Mutating a minibinder against a Halopiger DUF7344 protein

The target is a DUF7344 domain-containing protein from Halopiger.

Target sequence: MSPDDHLFRALSHPYRRHAIAALASTNSMTLRDVSNTVVSRTYGAPLTDVPSDAVTDVYLSLVHVHVPLLEDAGLLEYDPHRERIEAVDLEGAMRLLSVVADDRSPVGSAR

Starting binder sequence: MRRLLSALRLARTRATDRREERRGRSIERSVAKAGGDRAEIERIYRAVSRALEPDEREWVRIVFSALFAAL

Folding the sequences together gives this model.
């Protein structure tokens, strides 16, 4: 599987995209901080307005599915003892995120 | 403890790639924190299953079936 396939898979889920964007800004975060950021971005609401079961579901999916997938892709490292996530070389992932998110308005550009 | 360890060993023999192996280790840590709390283990199962692609769920079903049998 090519390196680009790893990046495309890594970015195919909104929780993973939100997590990567958060880590690109704040190189090192606790798992809880990443999870809370993902919740807020996913629900478009302050954490206190999101049902506790939904917050728990995001956390469990991150720790058991998304973080291991991102770690296997070489995008982050997770220390389960400190419960901290460290960003690892997110430049390629962020470049892909900007391409996917940018509708590339052809009218808006002048030479 | 030995029954739980046996269930986790079974899961490792069924892992087909490194992602399943990493996921298995992560689940082991959370199940250990939950102790014997079935409701917490069921919550983990539902969250993991929901987050996975359909073709990834068979491995998780097998692992958690073994874990529930060991409780």
């Amino acid at each position: 599987m090519s390196p680009d396939d790893h990046l495309f898979r890594a970015l195919s889920h909104p929780y993973r995209r939100h997590a990567i964007a958060a880590l690109a800004s704040t190189n090192s975060m606790t798992l809880r901080d990443v999870s809370n950021t993902v919740v807020s971005r996913t629900y478009g609401a302050p954490l206190t307005d999101v049902p506790s079961d939904a917050v728990t579901d995001v956390y469990l999916s991150l720790v058991h599915v998304h973080v291991p997938l991102l770690e296997d892709a070489g995008l982050l490292e997770y220390d389960p003892h400190r419960e901290r996530i460290e960003a690892v070389d997110l430049e390629g992932a962020m470049r892909l995120l900007s391409v996917v998110a940018d509708d590339r308005s052809p009218v808006g550009s002048a030479r | 403890m030995r029954r739980l360890l046996s269930a986790l060993r079974l899961a490792r023999t069924r892992a087909t790639d490194r992602r399943e192996e990493r996921r298995g280790r992560s689940i082991e840590r959370s199940v250990a924190k939950a102790g014997g709390d079935r409701a917490e283990i069921e919550r983990i199962y539902r969250a993991v299953s929901r987050a996975l692609e359909p073709d990834e769920r068979e491995w998780v079903r097998i692992v958690f079936s073994a874990l529930f049998a060991a409780l």

Every structure and binding outcome here comes from computation, not from measurement.

1. Problem: True or false: relative to the starting binder, mutating leucine 52 to arginine would favor binding. Solution: False; it is predicted to disfavor binding strongly. Binder Leu52 sits in a loop against target Val65, and the mutant cannot be placed reliably on the target. A charged side chain probably suits this nonpolar spot poorly. The starting binder remains the parent sequence, on which the next mutant is built.

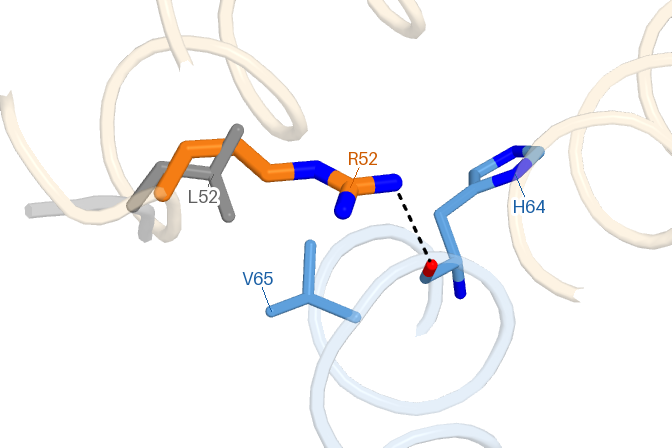
Leucine 52 to arginine, with the old side chain gray, the new one orange, and target His64 and Val65 blue. Dashes in these pictures mark polar contacts in a single prediction; the text follows the consensus of the predictions, so the two can differ.

2. Problem: How does mutating alanine 51 to glycine change affinity? Solution: Predicted affinity falls sharply, so the parent sequence stays. In binder helix 3, Ala51 rests against target Ser61 and Val65; with glycine, the binding arrangement becomes uncertain. Glycine removes the contacting methyl group and may also loosen the helix.

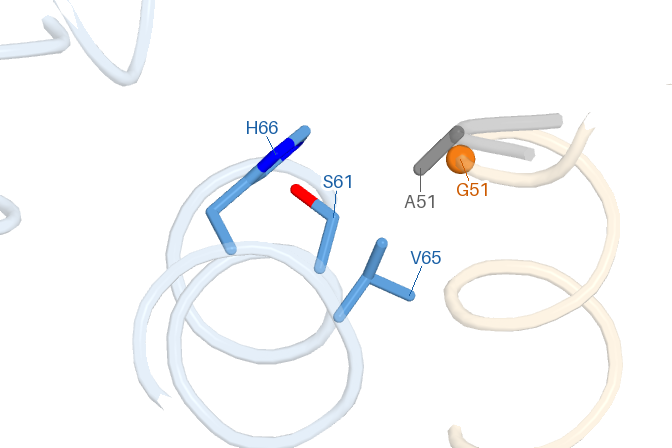
Alanine 51 to glycine, with target Ser61, Val65 and His66.

3. Problem: Can I mutate arginine 23 to lysine without losing binding? Solution: No, binding is expected to drop, and the mutation is set aside. Arg23, in binder helix 2, only grazes target His64, Val65 and Pro68. Lysine preserves the charge, yet the mutant has no dependable placement. Such faint contacts do not explain the loss.

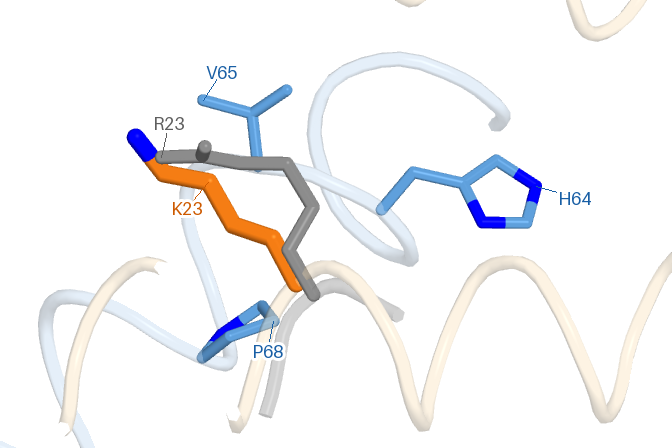
Arginine 23 to lysine, with target His64, Val65 and Pro68.

4. Problem: True or false: mutating arginine 18 to proline would favor binding. Solution: True; predicted binding improves greatly, and this becomes the parent sequence. Arg18, in binder helix 2, brushes target Asp72, while proline makes no lasting contact. Binder Arg22 also loses its packing against target Asp72, as does binder Val48 against target Val65. The contacts do not explain the gain, though proline's rigid ring might help set the local backbone shape.

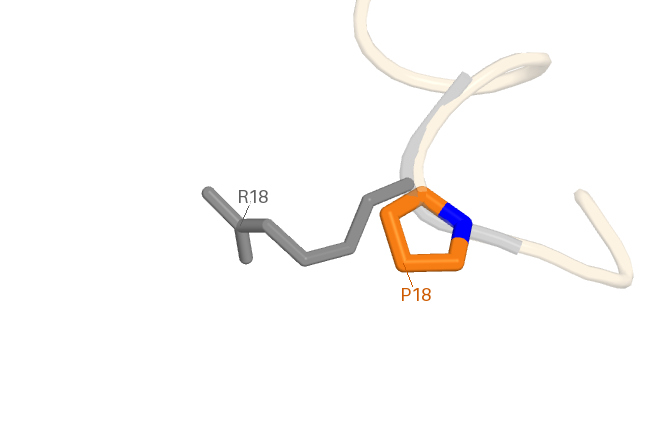
Arginine 18 to proline, with the old binder laid onto the new pose and no target residue near enough to draw.

5. Problem: How does mutating glutamate 56 to aspartate change affinity? Solution: It lowers predicted affinity, so glutamate stays. Glu56, in binder helix 4, pairs with target Arg9 in the starting design but has no persistent partner in the parent sequence. The shorter aspartate just reaches that arginine, which leaves the decline unexplained.

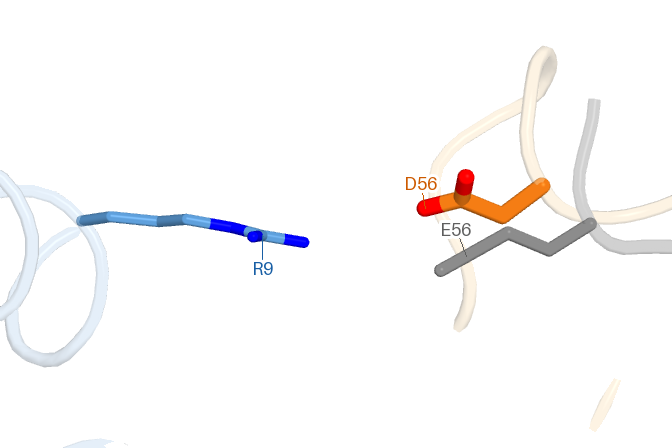
Glutamate 56 to aspartate, with target Arg9.

6. Problem: Can I combine isoleucine 27 to valine, alanine 47 to lysine and alanine 51 to leucine without losing binding? Solution: No, a large loss is predicted, and none is kept. Binder Ile27, in helix 2, meets target His64. In helix 3, binder Ala47 meets target Leu60, and binder Ala51 meets target Ser61 and Val65. The mutant's placement is unclear. Leucine may crowd a tight space, but the three effects cannot be separated.

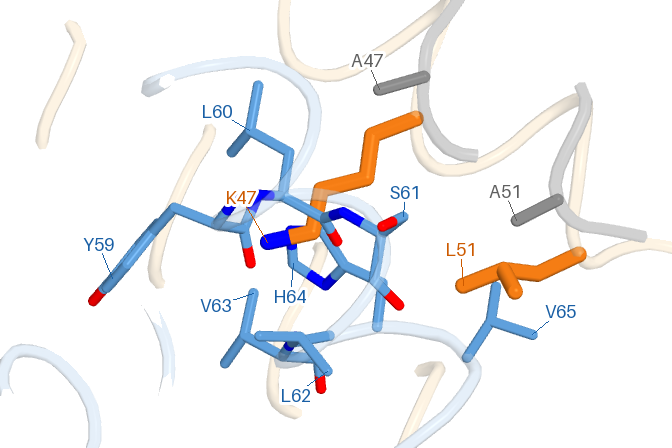
Alanine 51 to leucine and alanine 47 to lysine, overlaid on the parent pose, with target residues including Leu60, Ser61 and Val65.

7. Problem: True or false: mutating serine 26 to alanine would favor binding. Solution: True; modelled binding improves, making this the parent sequence. Ser26, in binder helix 2, hydrogen-bonds to the target's His64 and Val63 backbone, whereas alanine simply lies against the histidine. Binder Ser30 and Ile44 gain packing against target His64, and binder Arg22 against target Glu71. Meanwhile, binder Arg23 loses a hydrogen bond to the target's His64 backbone, and binder Arg43 leaves target Thr56. Close packing may be worth more here than hydrogen bonds, which must compete with water.

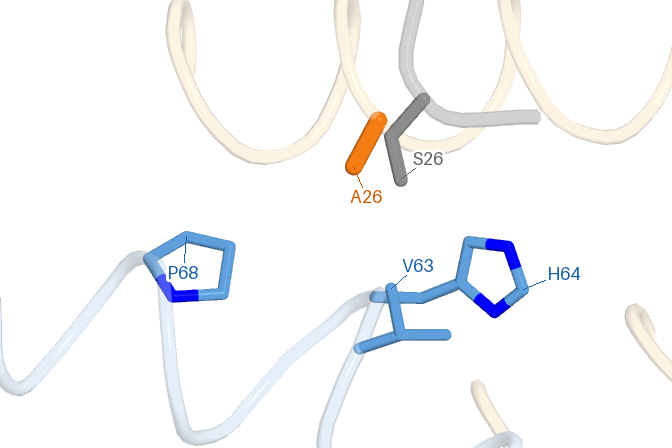
Serine 26 to alanine, with target Val63, His64 and Pro68.

8. Problem: How do arginine 23 to histidine, arginine 29 to glutamate, serine 30 to alanine and valine 48 to proline together change affinity? Solution: Computed affinity drops steeply, and the parent sequence stands. Binder Arg23 skims target His64 and Pro68, binder Arg29 leans on target Pro80, and binder Ser30 hydrogen-bonds to target His64. Binder Val48 covers target His64 and Val65. No convincing complex emerges for the mutant. Proline within helix 3 is a plausible cause, though it is not tested alone.

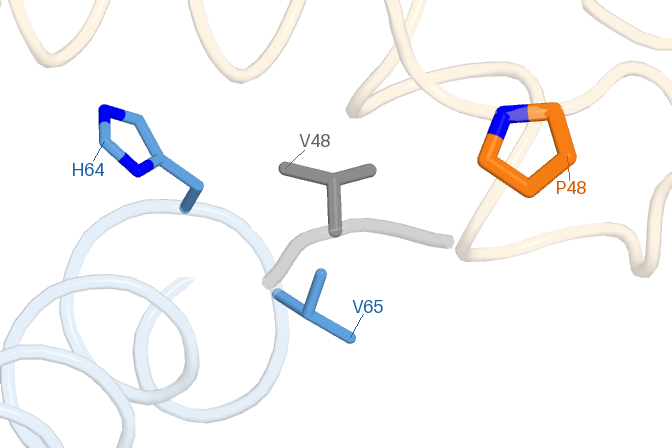
Valine 48 to proline, overlaid on the parent pose, with target His64 and Val65.

9. Problem: Can I combine arginine 23 to isoleucine, lysine 33 to arginine and alanine 47 to valine without losing binding? Solution: Yes, binding is expected to improve, and all three carry forward. Binder Val47 reaches target Asp57 and Ser61 as well as Leu60, perhaps filling space that alanine leaves open. Binder Ile23 makes only glancing contacts, and Arg33 here lacks lysine's salt bridge to target Glu83. Binder Arg19 gains packing against target Leu69 and Asp72, and binder Arg43 a hydrogen bond to the target's Asp53 backbone. Binder Ile27 eases off target His64, and binder Arg50 loses its bridge to target Asp57. No single mutation can take the credit.

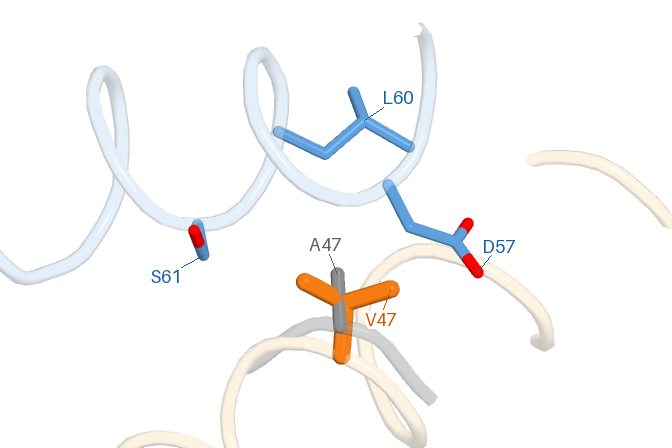
Alanine 47 to valine, with target Asp57, Leu60 and Ser61.

10. Problem: True or false: combining glutamate 40 to lysine, isoleucine 44 to phenylalanine, aspartate 55 to glutamate and tryptophan 59 to tyrosine would favor binding. Solution: True; predicted binding improves, and all four enter the parent sequence. In binder helix 3, Phe44 spans target Leu60 and His64, where isoleucine meets only the histidine. Binder positions 40 (helix 3), 55 and 59 (helix 4) have no regular target partner before or after. The added contact does not establish which mutation helps.

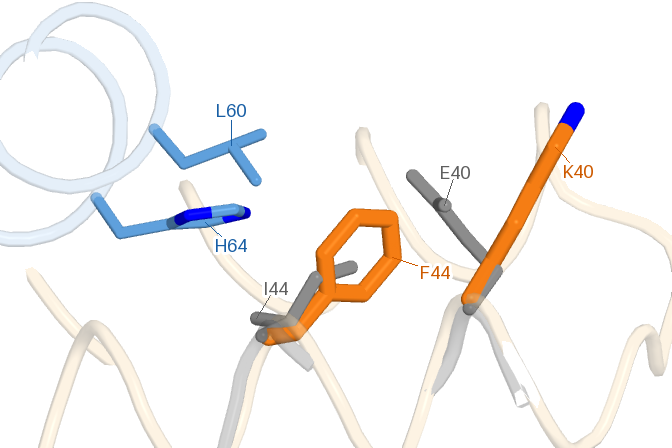
Isoleucine 44 to phenylalanine and glutamate 40 to lysine, with target Leu60 and His64.

11. Problem: How does mutating isoleucine 27 to alanine change affinity? Solution: It greatly lowers predicted affinity, so isoleucine stays. Binder Ile27 now only brushes target His64, yet the mutant cannot be positioned with confidence. Its nonpolar bulk may support the binder's helices, a role that target contacts would not reveal.

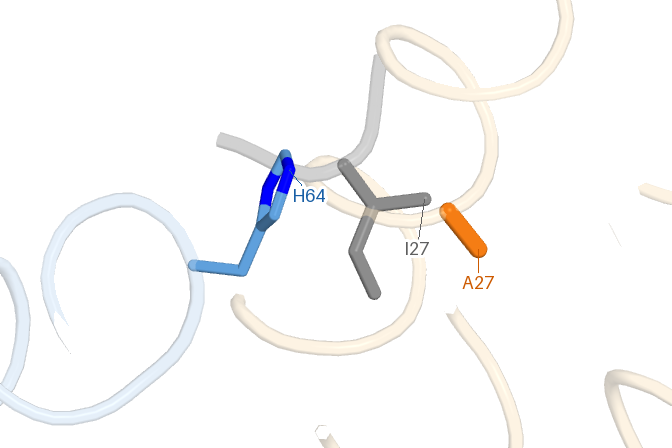
Isoleucine 27 to alanine, with target His64.

12. Problem: Can I combine isoleucine 23 to valine, arginine 29 to alanine and alanine 51 to isoleucine without losing binding? Solution: No, modelled binding is far weaker, and all three are dropped. Binder Ile23 lightly touches target His64, Val65, Pro68 and Leu69, binder Arg29 meets target Pro80, and binder Ala51 meets target Val65. The mutant's contacts are uncertain. Crowding at position 51 is again possible, but either shortened side chain could contribute.

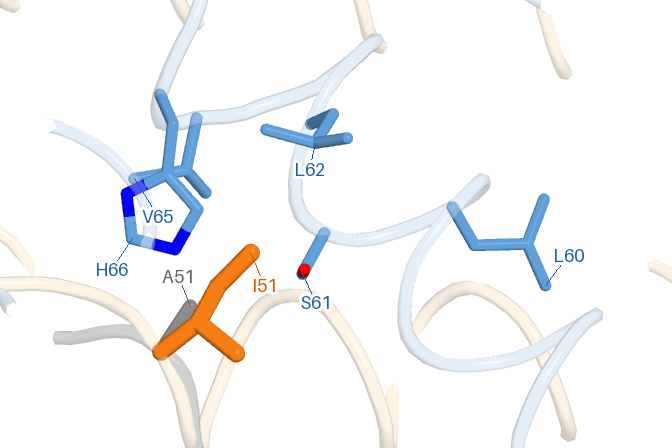
Alanine 51 to isoleucine, overlaid on the parent pose, with target residues including Ser61, Val65 and His66.

13. Problem: True or false: mutating arginine 33 to tyrosine would favor binding. Solution: False; a large loss is predicted, and arginine stays. In the current parent sequence, Arg33 of binder helix 2 does form a salt bridge with target Glu83. The mutant finds no trustworthy placement. Tyrosine changes both charge and shape, so the loss need not come from the bridge; its bulky ring may fit poorly.

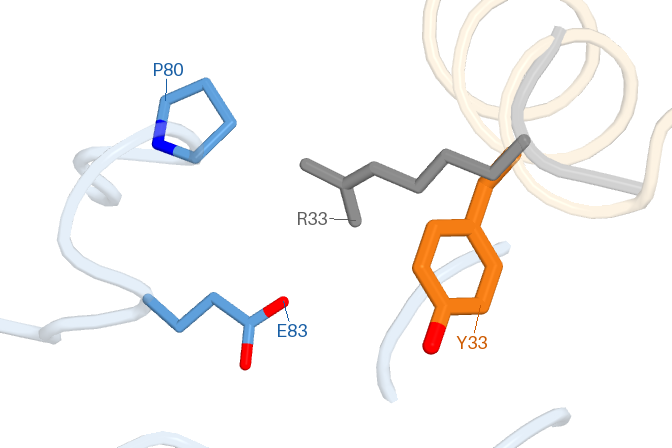
Arginine 33 to tyrosine, overlaid on the parent pose, with target Pro80 and Glu83.

14. Problem: How do serine 30 to alanine, arginine 33 to leucine and arginine 43 to tryptophan together change affinity? Solution: Predicted affinity falls heavily, and none is kept. Binder Ser30 hydrogen-bonds to target His64, and binder Arg33 pairs with target Glu83. Arg43, in binder helix 3, bridges target Asp53 and Asp57 while lying along Thr56 and Leu60. The mutant's complex is unresolved. Hydrophobic replacements probably suit these polar partners poorly, though each one's share is unknown.

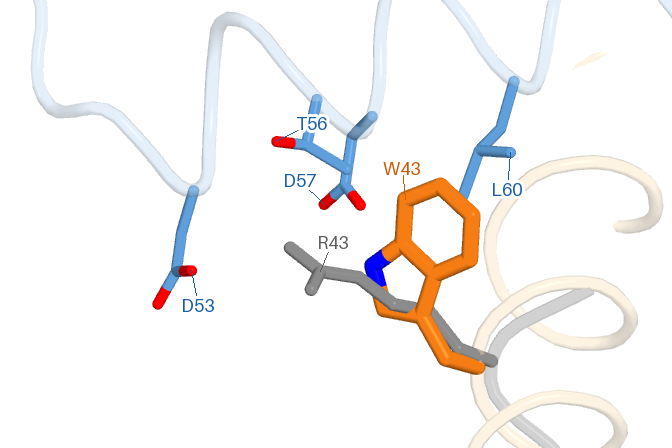
Arginine 43 to tryptophan, overlaid on the parent pose, with target Asp53, Thr56, Asp57 and Leu60.

15. Problem: Can I mutate alanine 51 to phenylalanine without losing binding? Solution: No, binding is expected to drop sharply, so alanine stays. Binder Ala51 contacts target Val65, and the ring adds target His13, Tyr15, Ser61 and His66. However, binder Arg22 loses its salt bridge to target Asp72. The ring may shift the binder, showing that more contacts need not mean a better fit.

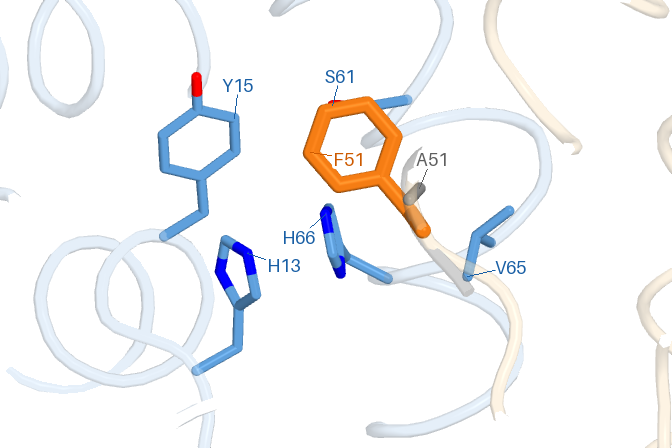
Alanine 51 to phenylalanine, with target His13, Tyr15, Ser61, Val65 and His66.

16. Problem: True or false: mutating phenylalanine 44 to isoleucine would favor binding. Solution: False; predicted binding is about the same, and the parent sequence stands. Binder Ile44 keeps the contact with target His64 but gives up target Leu60. This suggests that the gain in mutant 10 does not depend on the aromatic ring.

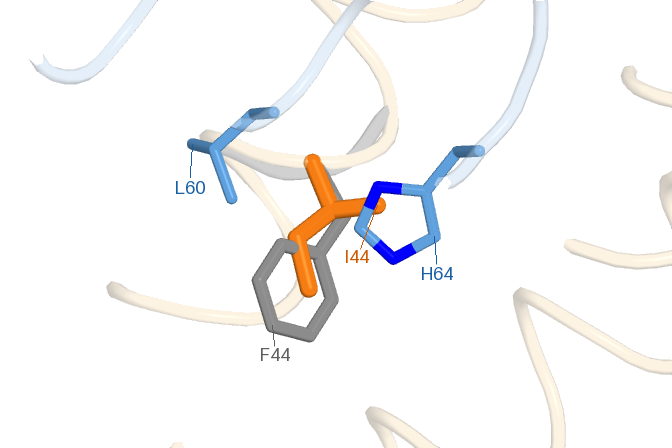
Phenylalanine 44 to isoleucine, with target Leu60 and His64.

17. Problem: How does mutating arginine 33 to glutamine change affinity? Solution: Computed affinity is roughly unchanged, and arginine is retained. Binder Gln33 loses the salt bridge to target Glu83 and finds no stable replacement. The bridge therefore seems dispensable, and tyrosine's penalty more likely reflects its shape or hydrophobicity.

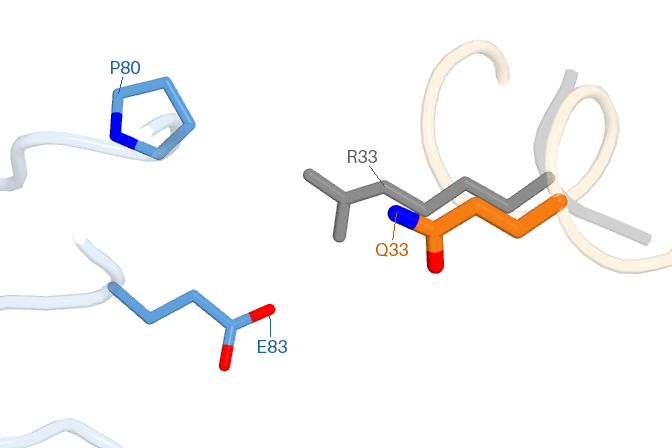
Arginine 33 to glutamine, with target Pro80 and Glu83.

The best design is mutant 10, which has a confidently modelled interface and far better predicted binding than the start.

Final binder sequence: MRRLLSALRLARTRATDPREERIGRAIERSVARAGGDRAKIERFYRVVSRALEPEEREYVRIVFSALFAAL

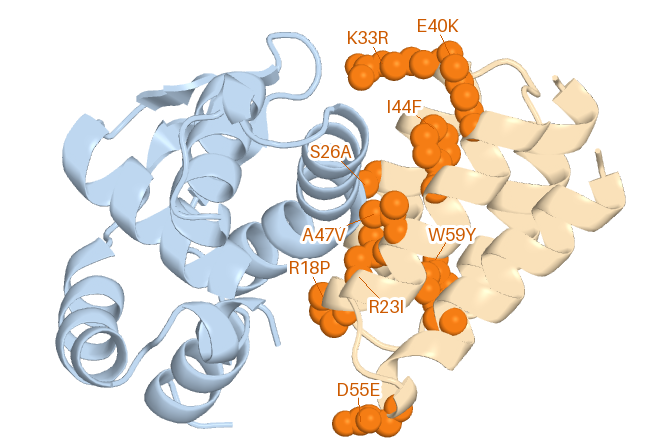
The final complex, with the target pale blue, the binder pale orange and side chains that differ from the start as orange spheres.

The predictions favor a snug, mostly nonpolar surface over target Leu60, His64 and Val65. The binder supplies it with Ala26, Val47, Val48, Ala51, Leu52 and either phenylalanine or isoleucine at 44, with Ile27 as likely support and Ser30 adding a hydrogen bond. Around this patch, binder Arg22 pairs with target Glu71 and Asp72, and binder Arg43 with target Asp53 and Asp57. Binder Arg19 and Arg29 add packing against target Leu69 and Pro80, respectively.

In the binder, the predictions also favor proline at 18 and a flexible polar residue, arginine or glutamine, at 33. They disfavor shrinking or enlarging Ala51, trimming Ile27 to alanine, and placing arginine at 52 or tyrosine at 33, with smaller penalties for lysine at 23 and aspartate at 56.